The target, a DUF6894 domain-containing protein from Bosea: MPRYFFDIFNGEAGPVDLRGHELDDEAAARAVALQTLADVARKDIPRGGEARITVRVRRNGVPIYSAVMTLNEQWIRLDS

The starting binder, a nanobody numbered sequentially along its chain: QVQLVETGGGLVQAGGSLRLSCAASGSLFSVYAMGWFRQAPGKEREFVATIDTSDGSTYYADSVKGRFTISRDNGKNMVYLQMHSLKPEDTAIYYCAAGLSPTLYRLGIAGYWGQGTQVTVSS

The predicted pose of the binder on its target:
Amino acid sequence: MPRYFFDIFNGEAGPVDLRGHELDDEAAARAVALQTLADVARKDIPRGGEARITVRVRRNGVPIYSAVMTLNEQWIRLDS
Amino acid sequence: QVQLVETGGGLVQAGGSLRLSCAASGSLFSVYAMGWFRQAPGKEREFVATIDTSDGSTYYADSVKGRFTISRDNGKNMVYLQMHSLKPEDTAIYYCAAGLSPTLYRLGIAGYWGQGTQVTVSS
């Protein structure tokens, strides 16, 4: 089974996965990446403000998949 | 950087109990899971237990369910592993670990690792 590595960025920095995990295929790696993005977003979004969360999957030393979520928020004002 | 320091390892008779402690310091940016892995000689490091640092949800490896309890001191960045009914097969180096995602943590992918503490269970 191929070994996949999962890096997480919240903004510009985040931990780099040096260990990885063997998974059946790219579809399995994608599923893990999306679940990971959801885990991080669920906890991060309630802080508010602008956010950009990226989960990057690597295999054989190269990036093969990236999932990105952004939050932009604003108050909607009705000025006269 | 997160720094993790484990204490509480040692030698214990089968059926005995131990409590491991892990102190976390430094930048805890985006640390959403803390917990324990272990590695026996000649084996891969395996997941033991984790606690979600925001809601306190716990997850255990099947091999330790009912015998081990993970807990967290909310005010001190301390994580504990209470071990009961220890067996010789629990002998390993136990590592404290911290990560961004419970999903990745259970796959053995943590962002930060402690030095490890030896637990030896004699028959």
């Amino acid at each position: 089974m191929p070994r996949y590595f999962f890096d997480i960025f919240n903004g510009e920095a985040g931990p780099v996965d040096l260990r990885g995990h063997e998974l059946d295929d790219e579809a399995a790696a994608r599923a893990v990446a999306l679940q990971t993005l959801a885990d991080v977003a669920r906890k991060d979004i309630p802080r508010g403000g602008e956010a950009r969360i990226t989960v990057r999957v690597r295999r054989n030393g190269v990036p093969i998949y990236s999932a990105v979520m952004t939050l932009n928020e604003q108050w909607i004002r009705l000025d006269s | 950087q997160v720094q993790l320091v484990e204490t509480g390892g040692g030698l214990v008779q089968a059926g005995g109990s131990l409590r491991l402690s892990c102190a976390a310091s430094g930048s805890l940016f985006s640390v959403y899971a803390m917990g324990w892995f272990r590695q026996a000689p000649g084996k891969e490091r395996e997941f033991v237990a984790t606690i979600d640092t925001s809601d306190g949800s716990t997850y255990y490896a099947d091999s330790v369910k009912g015998r081990f309890t993970i807990s967290r001191d909310n005010g001190k960045n301390m994580v504990y592993l209470q071990m009961h009914s220890l067996k010789p097969e629990d002998t390993a180096i136990y590592y404290c670990a911290a990560g961004l995602s419970p999903t990745l943590y259970r796959l053995g992918i943590a962002g930060y690792w402690g030095q490890g503490t030896q637990v030896t269970v004699s028959s």

The site comprised a helical face of the target, from Val32 to Arg47, together with strand residues Phe6 and Ile8 and loop residues between Asn10 and His21. The nanobody's CDR3 lay across the nonpolar side chains and Asp39, while CDR1 and CDR2 met the target around Lys43. Nothing was measured in the laboratory: all structures were computed, and each effect was judged from the predicted interface. Each step altered the parent sequence, the best binder to that point.

The first step combined D52G in CDR2 with L107R in CDR3. Asp52 had formed a salt bridge with the target's Lys43, while Leu107 lay against the target's His21 and Val32, its backbone hydrogen-bonded to His21. The variant was predicted to be a much weaker binder than the parent sequence. It could not be placed reliably, and either the lost ion pair or a charge in a nonpolar site might have been responsible.

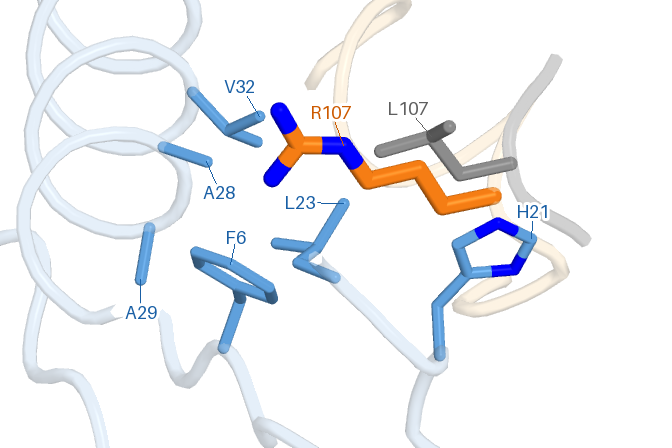
L107R, overlaid on the earlier pose near target His21 and Val32, with the old side chain gray, the new one orange and target residues blue. The close-ups each come from a single predicted structure, whose polar contacts are dashed; the description keeps to bonds found in a majority of the models.

The second step paired L107R with G111A, at a CDR3 glycine that grazed the target's Pro15. Following these substitutions, predicted binding was far weaker. Again no reliable pose emerged, casting suspicion on the shared arginine, although it was never tested alone.

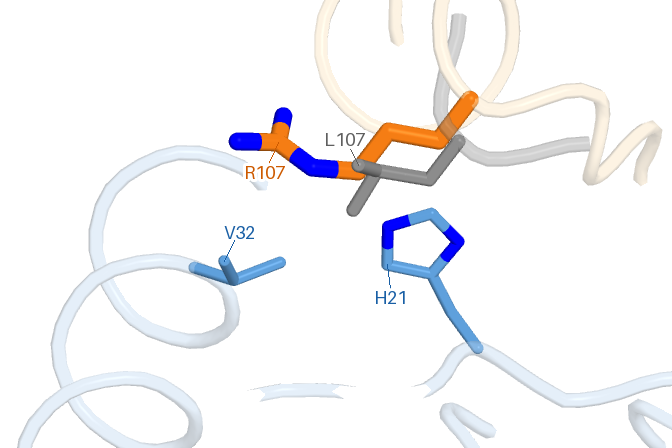
L107R beside target His21 and Val32.

Next, S54W enlarged a CDR2 serine that rested against the target's Lys43. It probably made no difference to binding. Tryptophan reached the target's Pro46 as well as Lys43, and CDR1 gained hydrogen bonds, but the binder's Ser101 lost contact with the target's Thr36. Gains and losses may have cancelled, and the parent sequence was kept.

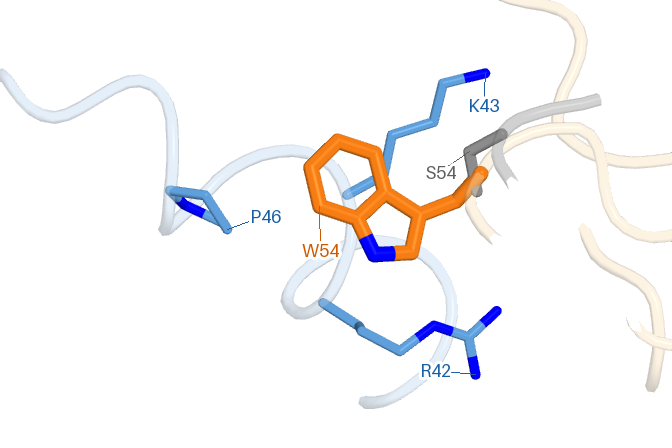
S54W with target Arg42, Lys43 and Pro46.

Y32Q replaced a CDR1 tyrosine lying against the target's Val40 and Lys43. With it in place, the modelled target was engaged better than by the parent sequence. Glutamine kept the Lys43 contact and hydrogen-bonded to the backbone of the target's Asp39, while the binder's Phe29 also settled against Lys43. A slender, flexible side chain probably fitted this helix better than a ring. Y32Q was carried forward.

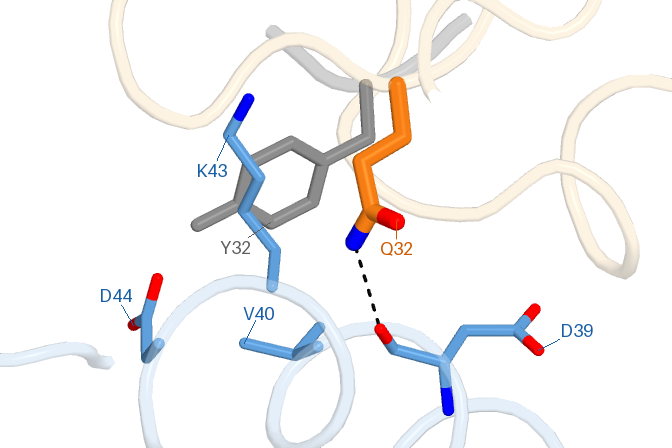
Y32Q with target Asp39, Val40 and Lys43.

S30Q, Q32M and S54Y came together. Ser30 had only brushed the target's Asn10 and Asp44, Gln32 made the contacts just described, and Ser54 was now hydrogen-bonded to the target's Arg42. With these substitutions introduced, the predicted affinity rose. Gln30 hydrogen-bonded to the backbone of Asn10, Met32 and Tyr54 both lay against Arg42 and Lys43, and the binder's Asp55 gained a salt bridge with Arg42. Longer reach may have helped, though no substitution could be credited separately. All three entered the parent sequence.

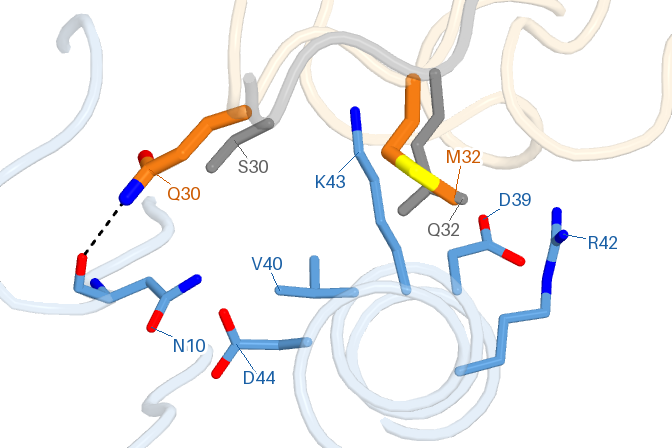
Q32M and S30Q with target Asn10, Arg42 and Lys43.

L100F and L104Y made two CDR3 leucines aromatic. Leu100 had touched the target's Ile8 and Pro15, and Leu104 its Phe6, Ile8 and Thr36. The pair was a clear loser in prediction, binding far worse. No dependable pose was found; the rings may have been too bulky for the space between strand and helix.

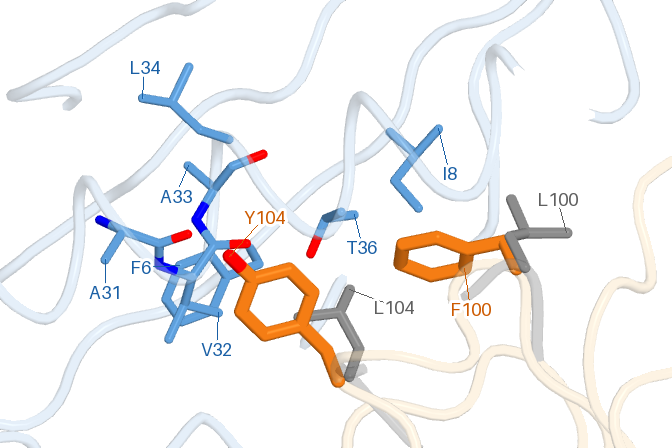
L104Y and L100F, overlaid on the earlier pose near target Phe6, Ile8 and Thr36.

The following step joined F29Y to Y54E. Phe29 had a backbone hydrogen bond to the target's Lys43, and Tyr54 lay against its Arg42 and Lys43. This variant was a stronger predicted binder than the parent sequence. Tyr29 kept the backbone bond and both touched and hydrogen-bonded to the target's Arg47, while Glu54 formed a salt bridge with Lys43. A hydroxyl and a carboxylate plausibly suited this basic patch, though their shares were not separated. Both were carried forward.

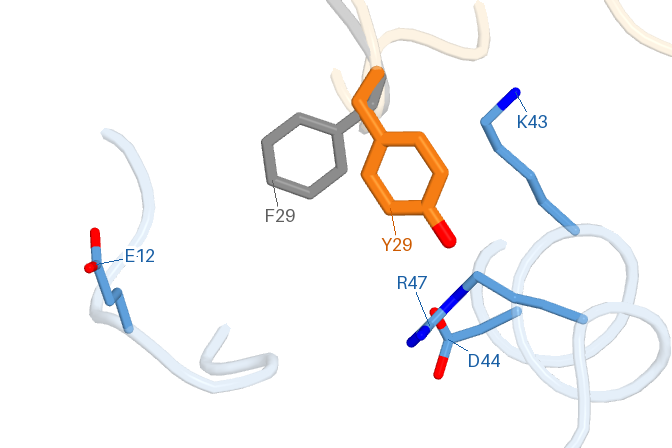
F29Y with target Lys43, Asp44 and Arg47.

M32Y, L100Y and P102R were then combined. Met32 had contacted the target's Asp39 and Lys43, Leu100 its Ile8 and Pro15, and Pro102, in CDR3, its Asp39. After these changes, the modelled nanobody bound much more weakly. Both tyrosines found contacts, but Arg102 sat close to the target's Arg42, and the binder's Tyr29 and Glu54 lost their polar bonds. Charge repulsion and added bulk may both have contributed.

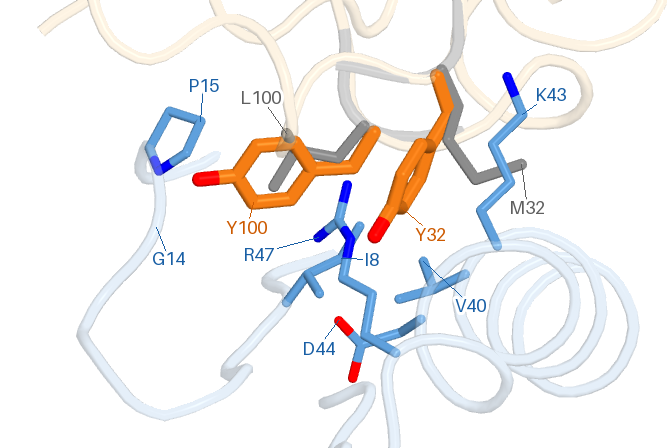
M32Y and L100Y with target Ile8, Pro15, Val40 and Lys43.

L100I, alone, exchanged the leucine touching the target's Ile8 and Pro15 for its isomer. It probably impaired binding severely. Isoleucine reached Ile8 but not Pro15; the binder's Tyr112 also left Pro15, and its Gln30 lost the bond to the target's Asn10. Branching nearer the backbone evidently mattered, suggesting that this position depended on shape as well as hydrophobicity.

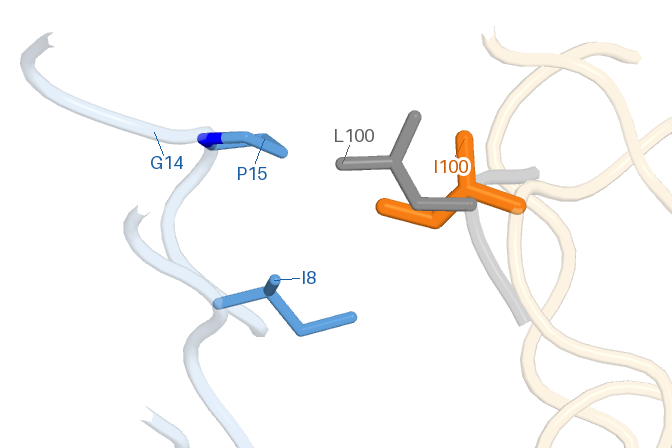
L100I with target Ile8, Gly14 and Pro15.

P102E and G111D placed acids in CDR3, where Pro102 had met the target's Asp39 and Gly111 had skimmed its Pro15. With them in place, the target was engaged far worse in the model. Glu102 made a backbone hydrogen bond to Asp39 and Asp111 touched Pro15, but the binder's Tyr29, Gln30 and Asp55 each lost a polar interaction. Replacing proline and glycine may have reshaped the loop and shifted the whole nanobody.

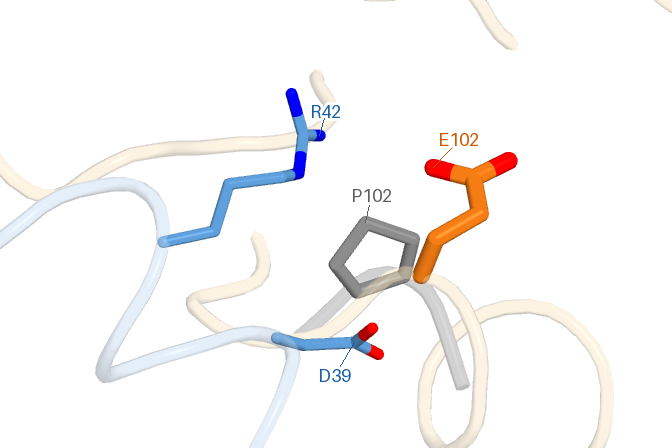
P102E with target Asp39 and Arg42.

V31D altered a CDR1 valine at the fringe of the target's Lys43, and E54P removed the glutamate paired with that lysine. The computed affinity fell sharply. Asp31 bonded to Lys43 through its backbone and paired with the target's Arg47, but the binder's Tyr29 lost its hold on both, and Pro54 made no lasting contact. The new acid seemed to displace existing interactions, while proline may have distorted CDR2.

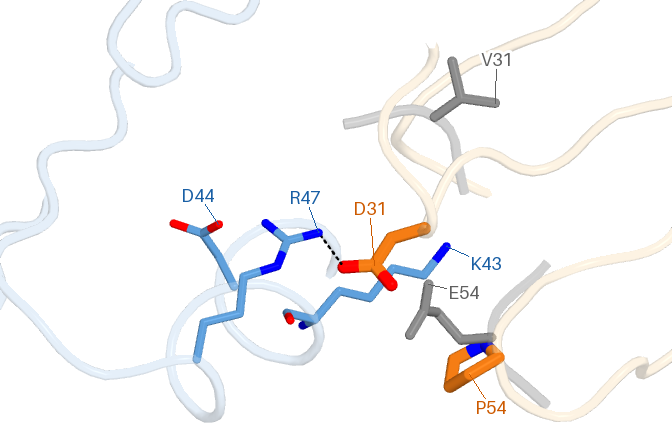
V31D and E54P with target Lys43, Asp44 and Arg47, the old binder overlaid on the new pose.

Q30W accompanied L107I. Gln30 had bonded to the backbone of the target's Asn10, and Leu107 had contacted its His21 and Val32. The combination counted as a heavy loss for predicted binding. Trp30 spread over the target from Ile8 to Pro15 and Ile107 kept leucine's contacts, but the position 30 hydrogen bond disappeared and the binder's Tyr112 left Pro15. Broader coverage apparently did not compensate, though the cause remained uncertain.

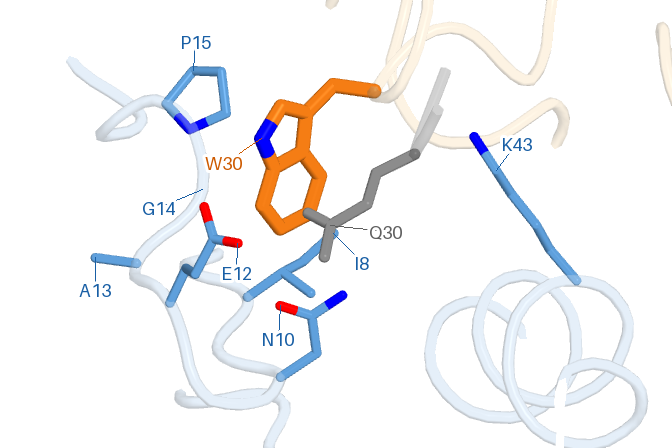
Q30W with target Ile8, Asn10, Ala13, Gly14 and Pro15.

T103V and L107F followed, both in CDR3. Thr103 had touched the target's Gln35 and hydrogen-bonded to its Asp39 through backbone and side chain; Leu107 sat against the target's His21 and Val32. The resulting variant was expected to be a far weaker binder. Its placement was unreliable. Valine lacks threonine's hydroxyl, and phenylalanine may have crowded leucine's site.

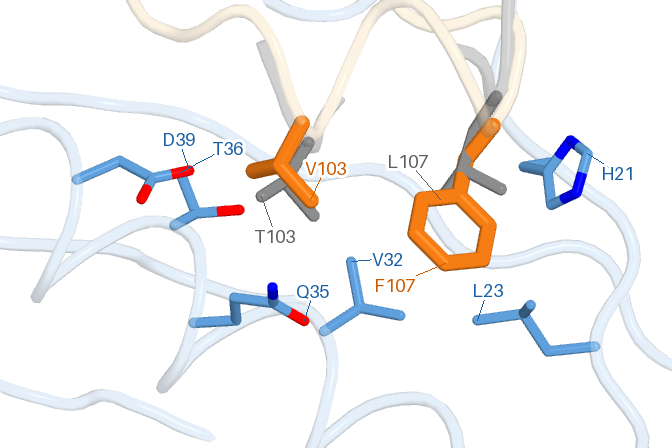
L107F and T103V with target His21, Val32, Gln35 and Asp39.

L107M, I109S and G111A changed that same leucine, a CDR3 isoleucine contacting the target's Phe6, Asp17 and Gly20, and the glycine near its Pro15. Following these substitutions, predicted binding weakened greatly. Met107 preserved leucine's contacts and Ala111 touched Pro15, but Ser109 only skirted the target's Asp17, Arg19 and His21. Lost nonpolar packing at position 109 was a plausible, though not isolated, cause.

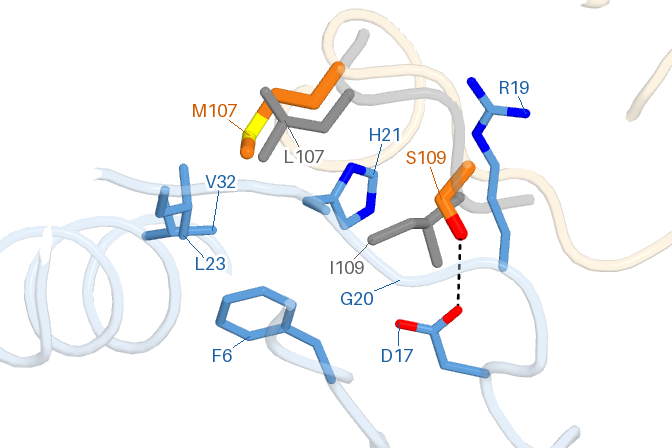
L107M and I109S with target Phe6, Asp17, Gly20, His21 and Val32.

G108A added a methyl group to a CDR3 glycine in slight contact with the target's Arg19. It probably impaired binding greatly. Alanine lay against Arg19, so the contacts did not explain the result. The loop may have needed a backbone conformation accessible mainly to glycine.

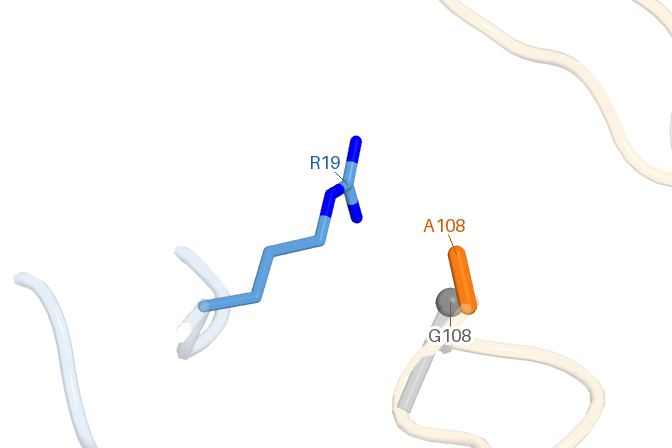
G108A beside target Arg19.

S101F was paired with L107T in CDR3. Ser101 had hydrogen-bonded to the target's Asp39, and Leu107 had covered its His21 and Val32. With both in place, predicted engagement was far poorer than for the parent sequence. No trustworthy pose remained, perhaps because a ring replaced a small hydrogen-bond donor while threonine underfilled leucine's site.

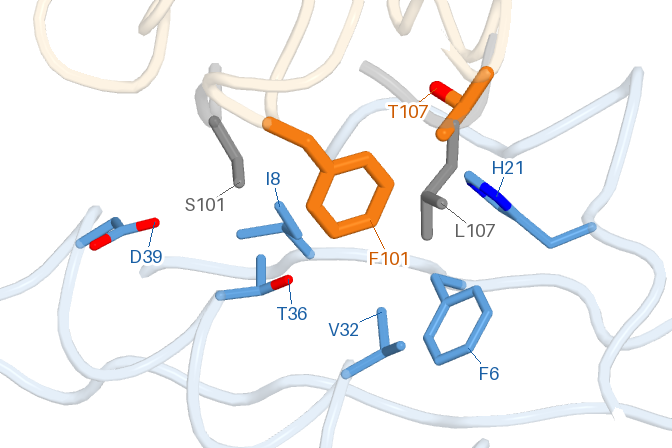
S101F and L107T with target His21, Val32, Thr36 and Asp39.

M32L, L104F and G108D were made together. Met32 had touched the target's Asp39 and Lys43, Leu104 its Phe6, Ile8 and Thr36, and Gly108, lightly, its Arg19. The computed affinity dropped steeply. The complex could not be modelled with confidence, though the result agreed with the earlier aromatic substitution at position 104 and the loss of glycine at 108.

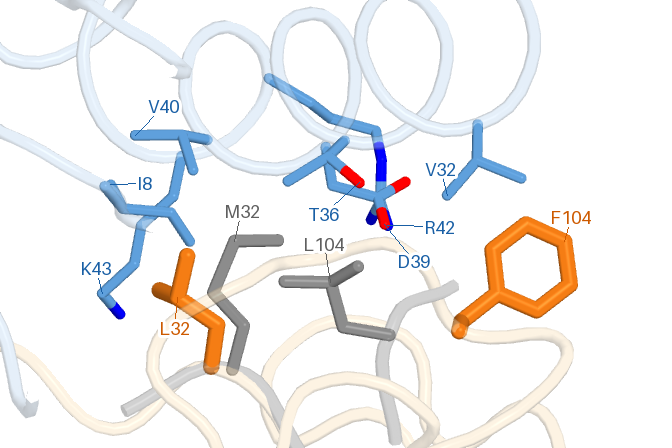
L104F and M32L, overlaid on the earlier pose near target Ile8, Thr36, Asp39 and Lys43.

The best design therefore carried F29Y, S30Q, Y32M and S54E relative to the start. It had a confidently modelled interface and was predicted to bind far better than the starting nanobody.

Its sequence: QVQLVETGGGLVQAGGSLRLSCAASGSLYQVMAMGWFRQAPGKEREFVATIDTEDGSTYYADSVKGRFTISRDNGKNMVYLQMHSLKPEDTAIYYCAAGLSPTLYRLGIAGYWGQGTQVTVSS

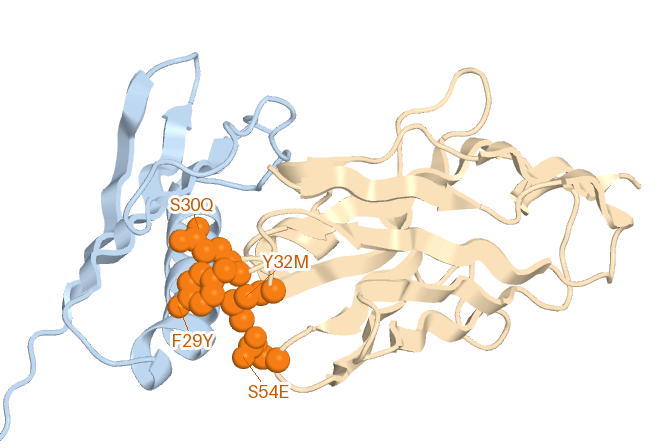
The final complex, with the target pale blue, the binder pale orange and side chains differing from the start as orange spheres.

The predictions favored preserving CDR3. Leu100, Leu104, Leu107 and Ile109 supplied aliphatic side chains for the target's Phe6, Ile8, Pro15, His21 and Val32, while Ser101 and Thr103 offered small hydroxyl-bearing side chains to its Asp39, beside the binder's Pro102. Every variant altering this loop fared much worse, although only Leu100 and Gly108 were tested singly.

The gains lay in CDR1 and CDR2. There the models favored Tyr29 for the target's Arg47, Gln30 for its Asn10 backbone, a flexible Met32 along its helix, and the acids Asp52, Glu54 and Asp55 facing its Arg42 and Lys43. They argued against rings or new charges in CDR3, against replacing Gly108, and against added contacts that displaced existing hydrogen bonds.